The target was a glutathione S-transferase from a flowering plant (Magnoliopsida), a member of an enzyme family that attaches glutathione to reactive compounds. The binding site was a mostly helical surface in which nonpolar and aromatic side chains lay alongside serines and charged residues.

Target sequence: MIGAIRAMNSGLSVDNYCSVVTVGRKTWATKGEELEAAKMEFIETYKILEGELGDKPYFGGENFGYLDVALIPFYSWFYAYEIFGNFNIETQCPKIVAWAKRCMKRASVSKSLADFHKVHEYALKLRKKHGID

Starting design, a 63-residue minibinder: SERKVVILILILLEMLKNGQYDEAIKKMKSSDFDKEELFQFPDVFKLIFQFAKEEREKEEKRE

This is the structural model for those sequences.
Amino acid sequence: MIGAIRAMNSGLSVDNYCSVVTVGRKTWATKGEELEAAKMEFIETYKILEGELGDKPYFGGENFGYLDVALIPFYSWFYAYEIFGNFNIETQCPKIVAWAKRCMKRASVSKSLADFHKVHEYALKLRKKHGID
Amino acid sequence: SERKVVILILILLEMLKNGQYDEAIKKMKSSDFDKEELFQFPDVFKLIFQFAKEEREKEEKRE
């Protein structure tokens, strides 16, 4: 198990991918001081990803690959994250947003990702169900 | 938990990278997770399947 997970060593480990998932969830699923801390963690996590992207057009290198598949679905959540966290992701992590827009030019990506407004609407329902708002 | 879903996603991606398309599909379908825990992941699974279909079609066309 550990060895198979490390086979993605050029970009993601279990711990690194868990961090991406966790900071996203905290940004829509918390409030107050916890949300402010989550926003700081979110920005820090995505700046690390910007460093790993470097000058490459994709995390997979010159071509869209499996690392990009793992990461691009979170772009559909950025609208919700920005609203709940009251921040702008493009300002903080411009390379990540440019990368996401490149990925979205692929029909397979744009057809697979949920509409940003519907994700926000569903997140609002989850927040109310769990007593966050 | 989110960690178990993360591990599944990474295993599926490794299977697909190694050309194990049918095994990856069976692994994904046999997994049992709470739908609310999967809420933020549904796009990942949909995209995994779409990308796998495209890669398999490319291999079939190289004949």

The binder's first helix lay against target Val14, Tyr17 and Cys18 and reached Tyr66. Its third helix ran from target Trp77, past Pro73 and Val69, to Phe64 and Arg106. All structures and outcomes described here were computed, and none was measured.

## Trial 1: L16A

L16A left predicted affinity about the same. Binder Leu16, in the first helix, had rested against target Tyr66. Alanine kept that contact and added a backbone hydrogen bond, suggesting that the longer side chain was dispensable. The starting design was retained.

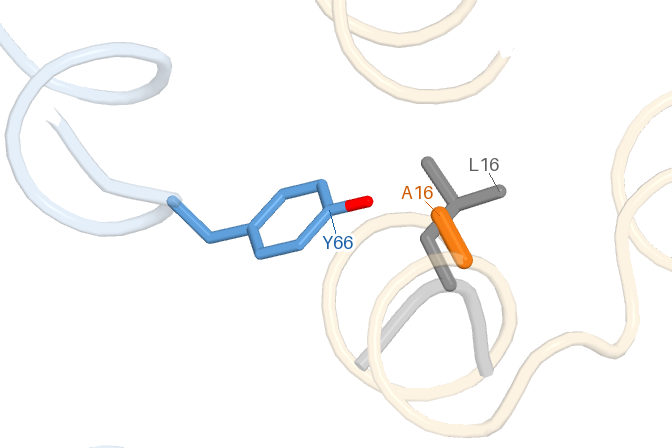
L16A beside target Tyr66, with the old side chain in gray, the new one in orange and target residues in blue. Each close-up shows one of several predicted models, with close polar atoms joined by dashes; the text follows the consensus of the predictions, so the two can differ.

## Trial 2: L10F/E54D

L10F/E54D gave a comparable predicted binder and was not kept. In the first helix, phenylalanine preserved leucine's contacts with target Met8 and Val14 and added Ile5, Leu12, Ser13 and Tyr17. In the third, the shorter Asp54 lost the salt bridge to target Arg106. A gain may have offset a loss, or neither change may have mattered much.

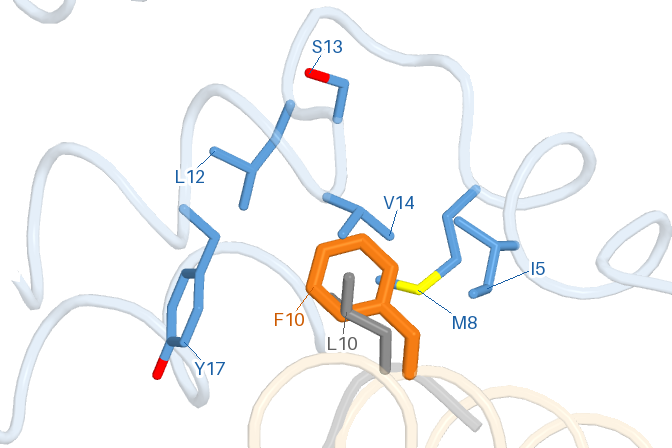
L10F among target Ile5, Met8, Leu12, Ser13, Val14 and Tyr17.

## Trial 3: F51Y

With F51Y, predicted affinity increased, making this the best design so far. The ring, in the binder's third helix, stayed against target Phe64, Gly65 and Val69 but left Tyr66. Elsewhere, binder Pro42 and Leu47 came into contact with target Pro73. The new hydroxyl showed no hydrogen bond to the target, so the benefit may have come from how the helix settled.

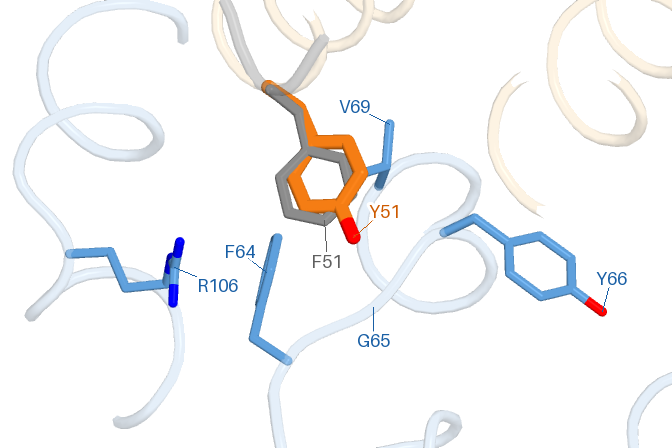
F51Y with target Phe64, Gly65, Tyr66, Val69 and Arg106.

## Trial 4: E2D

E2D made no appreciable difference to predicted affinity and was set aside. At the start of the first helix, aspartate retained glutamate's salt bridge to target Arg25 but gave up its packing against Val21 and Arg25. That packing apparently contributed little.

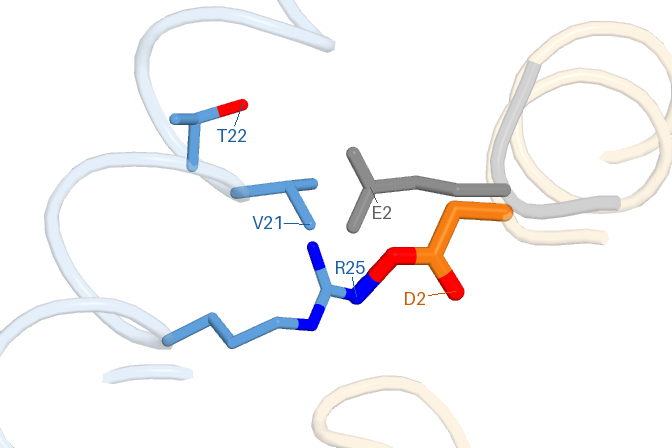
E2D near target Val21, Thr22 and Arg25.

## Trial 5: K17G/E36D

K17G/E36D produced a poorer predicted binder and was discarded. Lys17, in the first helix, had leaned on target Tyr66, which glycine hardly reached. In a binder loop, shortening Glu36 removed its salt bridge to target Lys129, and the bridge from binder Glu54 to target Arg106 also disappeared. Glycine can destabilize a helix as well, but the cost could not be assigned to either change alone.

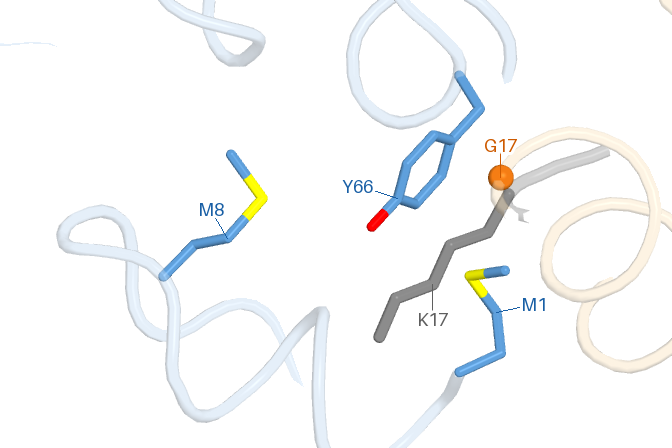
K17G with target Met1, Met8 and Tyr66.

## Trial 6: K46F/E63Q

Predicted affinity held steady with K46F/E63Q, and neither change was adopted. Phenylalanine in the third helix met target Ser112 as lysine had, and a small polar partner probably offered the ring little. The binder's last residue had no lasting target contact as either glutamate or glutamine.

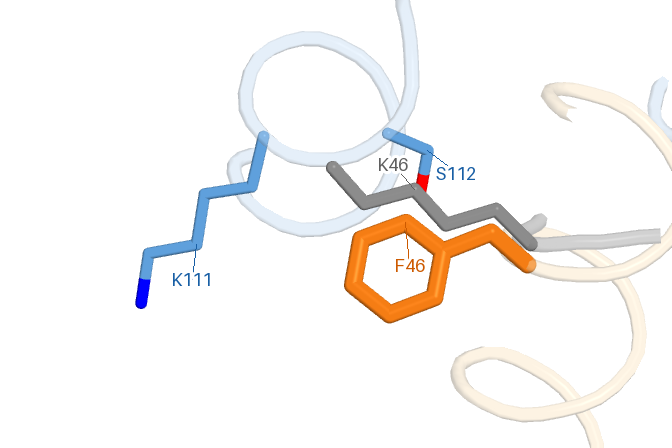
K46F beside target Lys111 and Ser112.

## Trial 7: E2W

E2W was about level with the best design so far in predicted affinity and was not retained. Tryptophan kept the contact with target Val21 but could not form glutamate's salt bridge to Arg25. This suggested that a negative charge at binder position 2 was not essential.

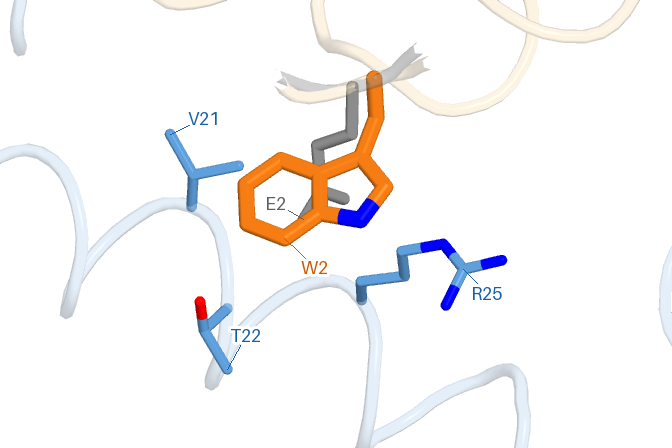
E2W near target Val21, Thr22 and Arg25.

## Trial 8: Q40E

Q40E yielded a better predicted binder and was carried forward with F51Y. In the preceding design, Gln40 of the third helix had rested on target Trp28. Glutamate instead lay against target Leu126 and hydrogen-bonded to His130. With target Arg25 and Lys129 also nearby, a negative charge plausibly suited this region better than a neutral amide.

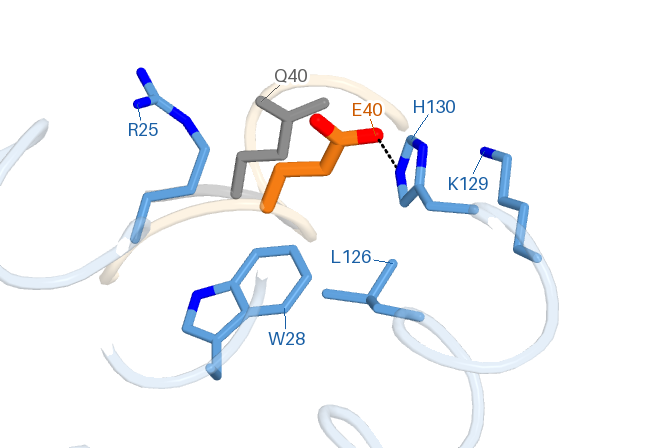
Q40E among target Arg25, Trp28, Leu126, Lys129 and His130.

## Trial 9: V6A/K58G

Predicted affinity decreased with V6A/K58G, so the pair was dropped. Val6, in the first helix, had fitted against target Val14, Tyr17 and Cys18, whereas alanine reached only Tyr17. Replacing binder Lys58 removed a positive charge close to target Arg106, but put a flexible glycine into the third helix. Lost packing, a less stable helix or both may have outweighed any relief from repulsion.

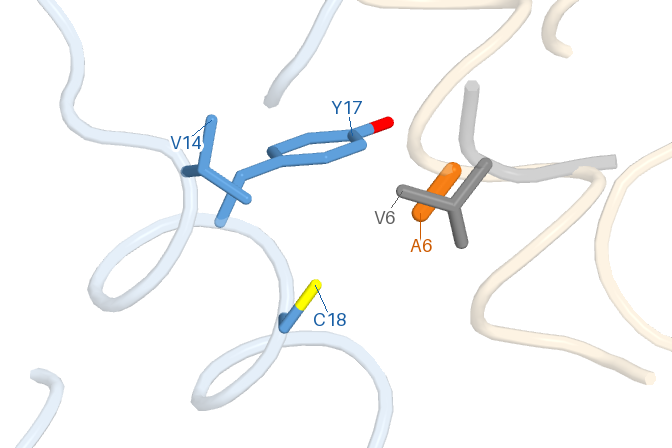
V6A with target Val14, Tyr17 and Cys18.

## Trial 10: E2D/P42R

E2D/P42R increased predicted affinity, and both changes entered the best design so far. Binder Asp2 preserved the salt bridge to target Arg25. In the third helix, Pro42 had contacted target Pro73, Phe74 and Trp77, while arginine only grazed Ala114, and binder Phe39 regained contact with Trp77. These contacts did not readily explain the gain. Removing proline may have eased the helix, and E2D had been neutral in an earlier design, but P42R was never tested alone.

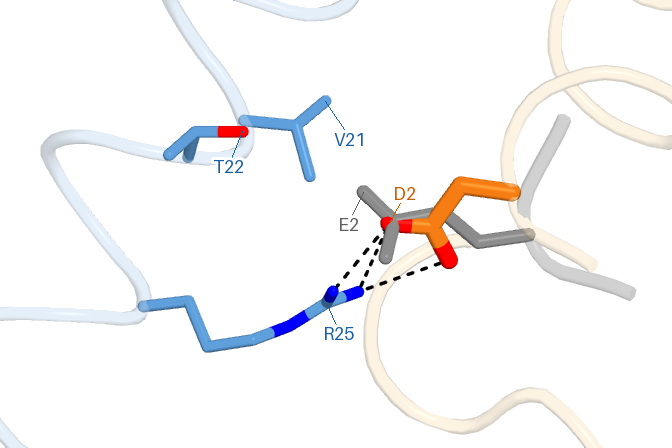
E2D with target Val21, Thr22 and Arg25.

## Trial 11: R62A

R62A left predicted affinity essentially unchanged and was not kept. Neither arginine nor alanine engaged the target consistently from the far end of the third helix, as expected for a position outside the interface.

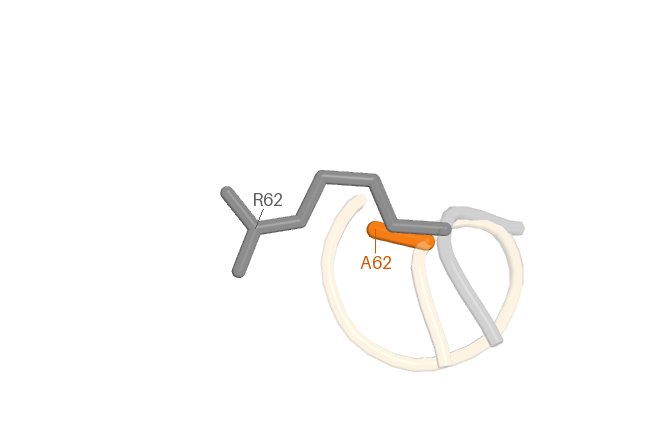
R62A, with no target residue close enough to be drawn.

## Trial 12: V6I

V6I was neither a better nor a poorer predicted binder, so valine stayed. Isoleucine met the same target residues, Val14, Tyr17 and Cys18. The patch seemed to accommodate an extra carbon without rewarding it.

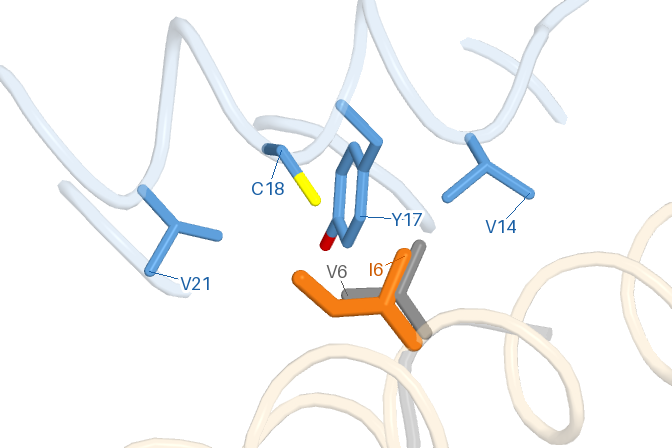
V6I against target Val14, Tyr17, Cys18 and Val21.

## Trial 13: Y51F

The reversion Y51F had little effect on predicted affinity, and tyrosine was retained. Both rings lay against target Phe64, Gly65 and Val69. Although tyrosine had helped in trial 3, its hydroxyl appeared unnecessary in this later design, a difference the contacts did not explain.

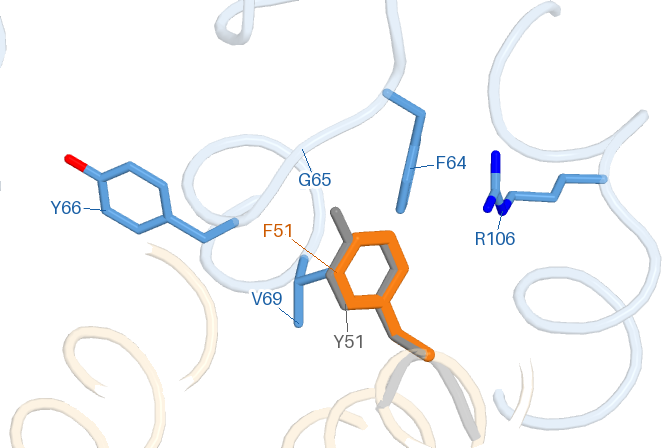
Y51F with target Phe64, Gly65, Tyr66, Val69 and Arg106.

## Trial 14: K46R

After K46R, predicted affinity was much as before, and the change was left out. Arginine reproduced lysine's contact with target Ser112. Together with the earlier phenylalanine variant, this suggested that binder position 46 was tolerant of both charge and shape.

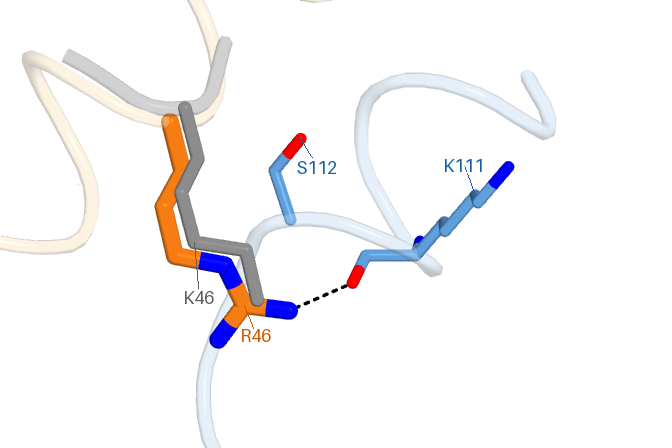
K46R beside target Lys111 and Ser112.

## Trial 15: Y51N

Y51N gave a far poorer predicted binder and was rejected. The small, polar asparagine lost the ring's contacts with target Phe64, Gly65 and Val69 and merely brushed Tyr66. Binder Glu54 and Glu55 also lost their salt bridges to target Arg106, and Glu54 its hydrogen bond to Ser108. An aromatic ring probably both covered this patch and held the next turn of the helix in place.

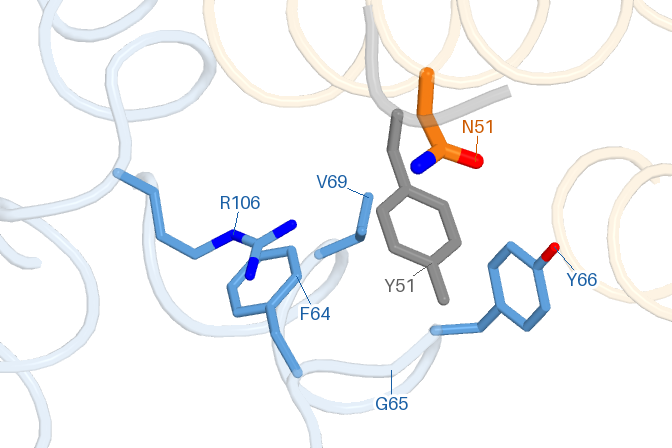
Y51N near target Phe64, Gly65, Tyr66, Val69 and Arg106.

## Trial 16: L47H

L47H decreased predicted affinity and was not adopted. Leu47, in the third helix, had sat among target Val69, Pro73, Ser108, Val109 and Ser112. Histidine exchanged Pro73 for Phe64 and hydrogen-bonded to Ser108 and the Val69 backbone, while binder Glu54 lost its bonds to target Arg106 and Ser108. The new hydrogen bonds apparently did not repay the cost of placing a polar ring in a partly nonpolar site and disturbing its neighbors.

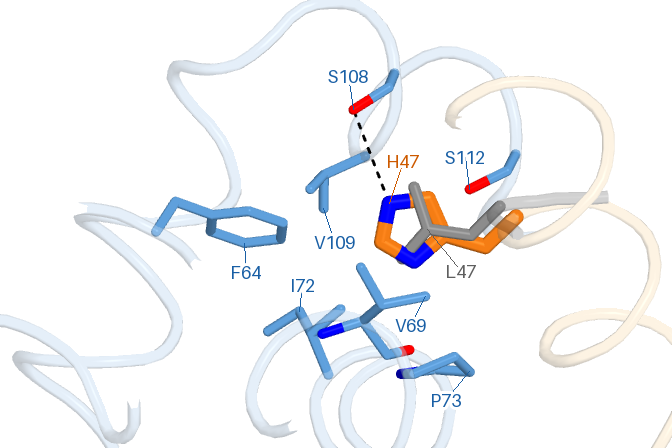
L47H among target Phe64, Val69, Pro73, Ser108, Val109 and Ser112.

## Trial 17: D43S

D43S resulted in a similar predicted binder and was not carried forward. Asp43, in the third helix, had hydrogen-bonded to target Ser76 and the Ala114 backbone. Serine bonded to the backbone of target Ser112 and Ala114 and remained against Leu113. One small polar side chain seemed able to replace another.

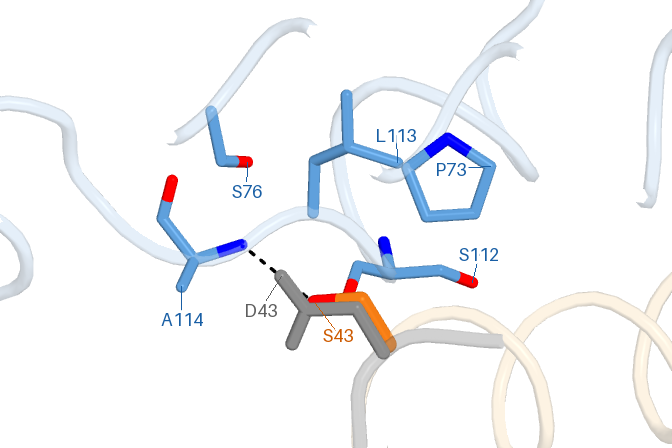
D43S with target Pro73, Ser76, Ser112, Leu113 and Ala114.

## Trial 18: I9S

With I9S, predicted affinity decreased, and isoleucine was kept. Ile9, in the first helix, had lain against target Tyr17, which serine scarcely reached. Binder Phe41 gained a contact with that tyrosine, but this apparently did not make up for the missing nonpolar side chain.

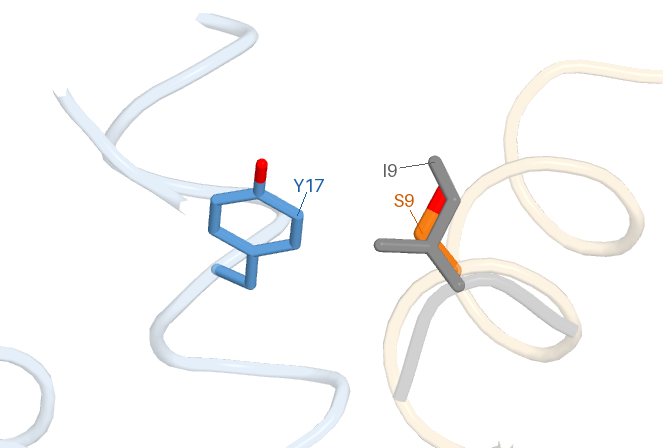
I9S beside target Tyr17.

## Trial 19: V6I/S30A

V6I/S30A brought no clear shift in predicted affinity and was not kept. Binder Ile6 maintained valine's contacts with target Tyr17 and Cys18 and traded Val14 for Val21. Position 30, in the second helix, made no persistent target contact as serine or alanine. The outcome agreed with that of V6I alone.

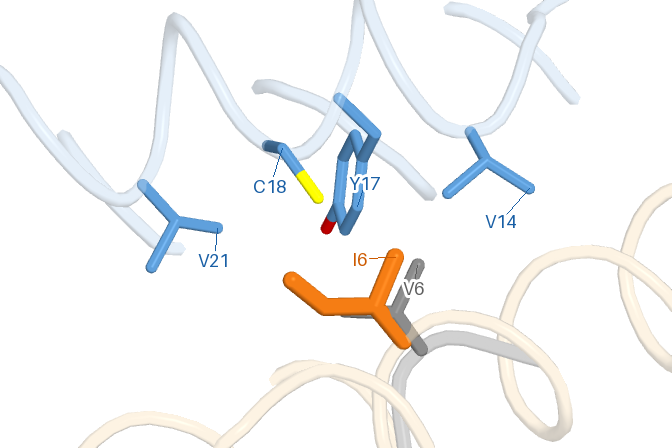
V6I with target Val14, Tyr17, Cys18 and Val21.

## The final design and the target's preferences

The best design overall came from trial 10. It carried E2D/Q40E/P42R/F51Y and was a far better predicted binder than the starting design, with a confidently modelled interface.

Final sequence: SDRKVVILILILLEMLKNGQYDEAIKKMKSSDFDKEELFEFRDVFKLIFQYAKEEREKEEKRE

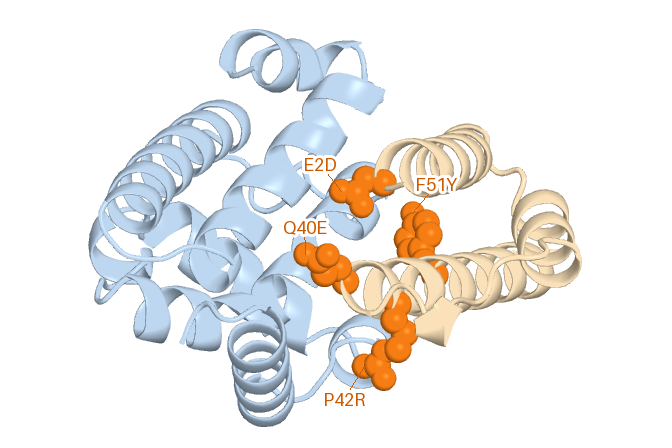
The whole final complex, with the target in pale blue, the binder in pale orange and the side chains that differ from the start as orange spheres.

The predictions favored a nonpolar core shared between the binder's first and third helices. The clearest preference was for an aromatic ring at position 51, either tyrosine or phenylalanine in the final design, against target Phe64, Gly65 and Val69. Leucine was preferred to histidine at position 47, and isoleucine to serine at position 9. Valine or isoleucine served at position 6, beside target Tyr17 and Cys18.

Around this core, the predictions favored glutamate at binder position 40, which in the final model formed a salt bridge with target Arg25 and lay against Trp28 and Trp77. Binder Glu54 and Glu55 paired with target Arg106. The Glu54 bridge vanished in several poorer predicted binders, but also in a neutral one, so its own contribution remained uncertain. Arginine at position 42 was favored in combination with Asp2. Positions 2, 43, 46 and 62 tolerated the alternatives tried.

The main thing to avoid, by these predictions, was a small or polar replacement for the packing side chains at positions 9, 47 and 51, even one that added hydrogen bonds. Glycine within the helices and alanine at position 6 also warranted caution, although each was tested only alongside another change.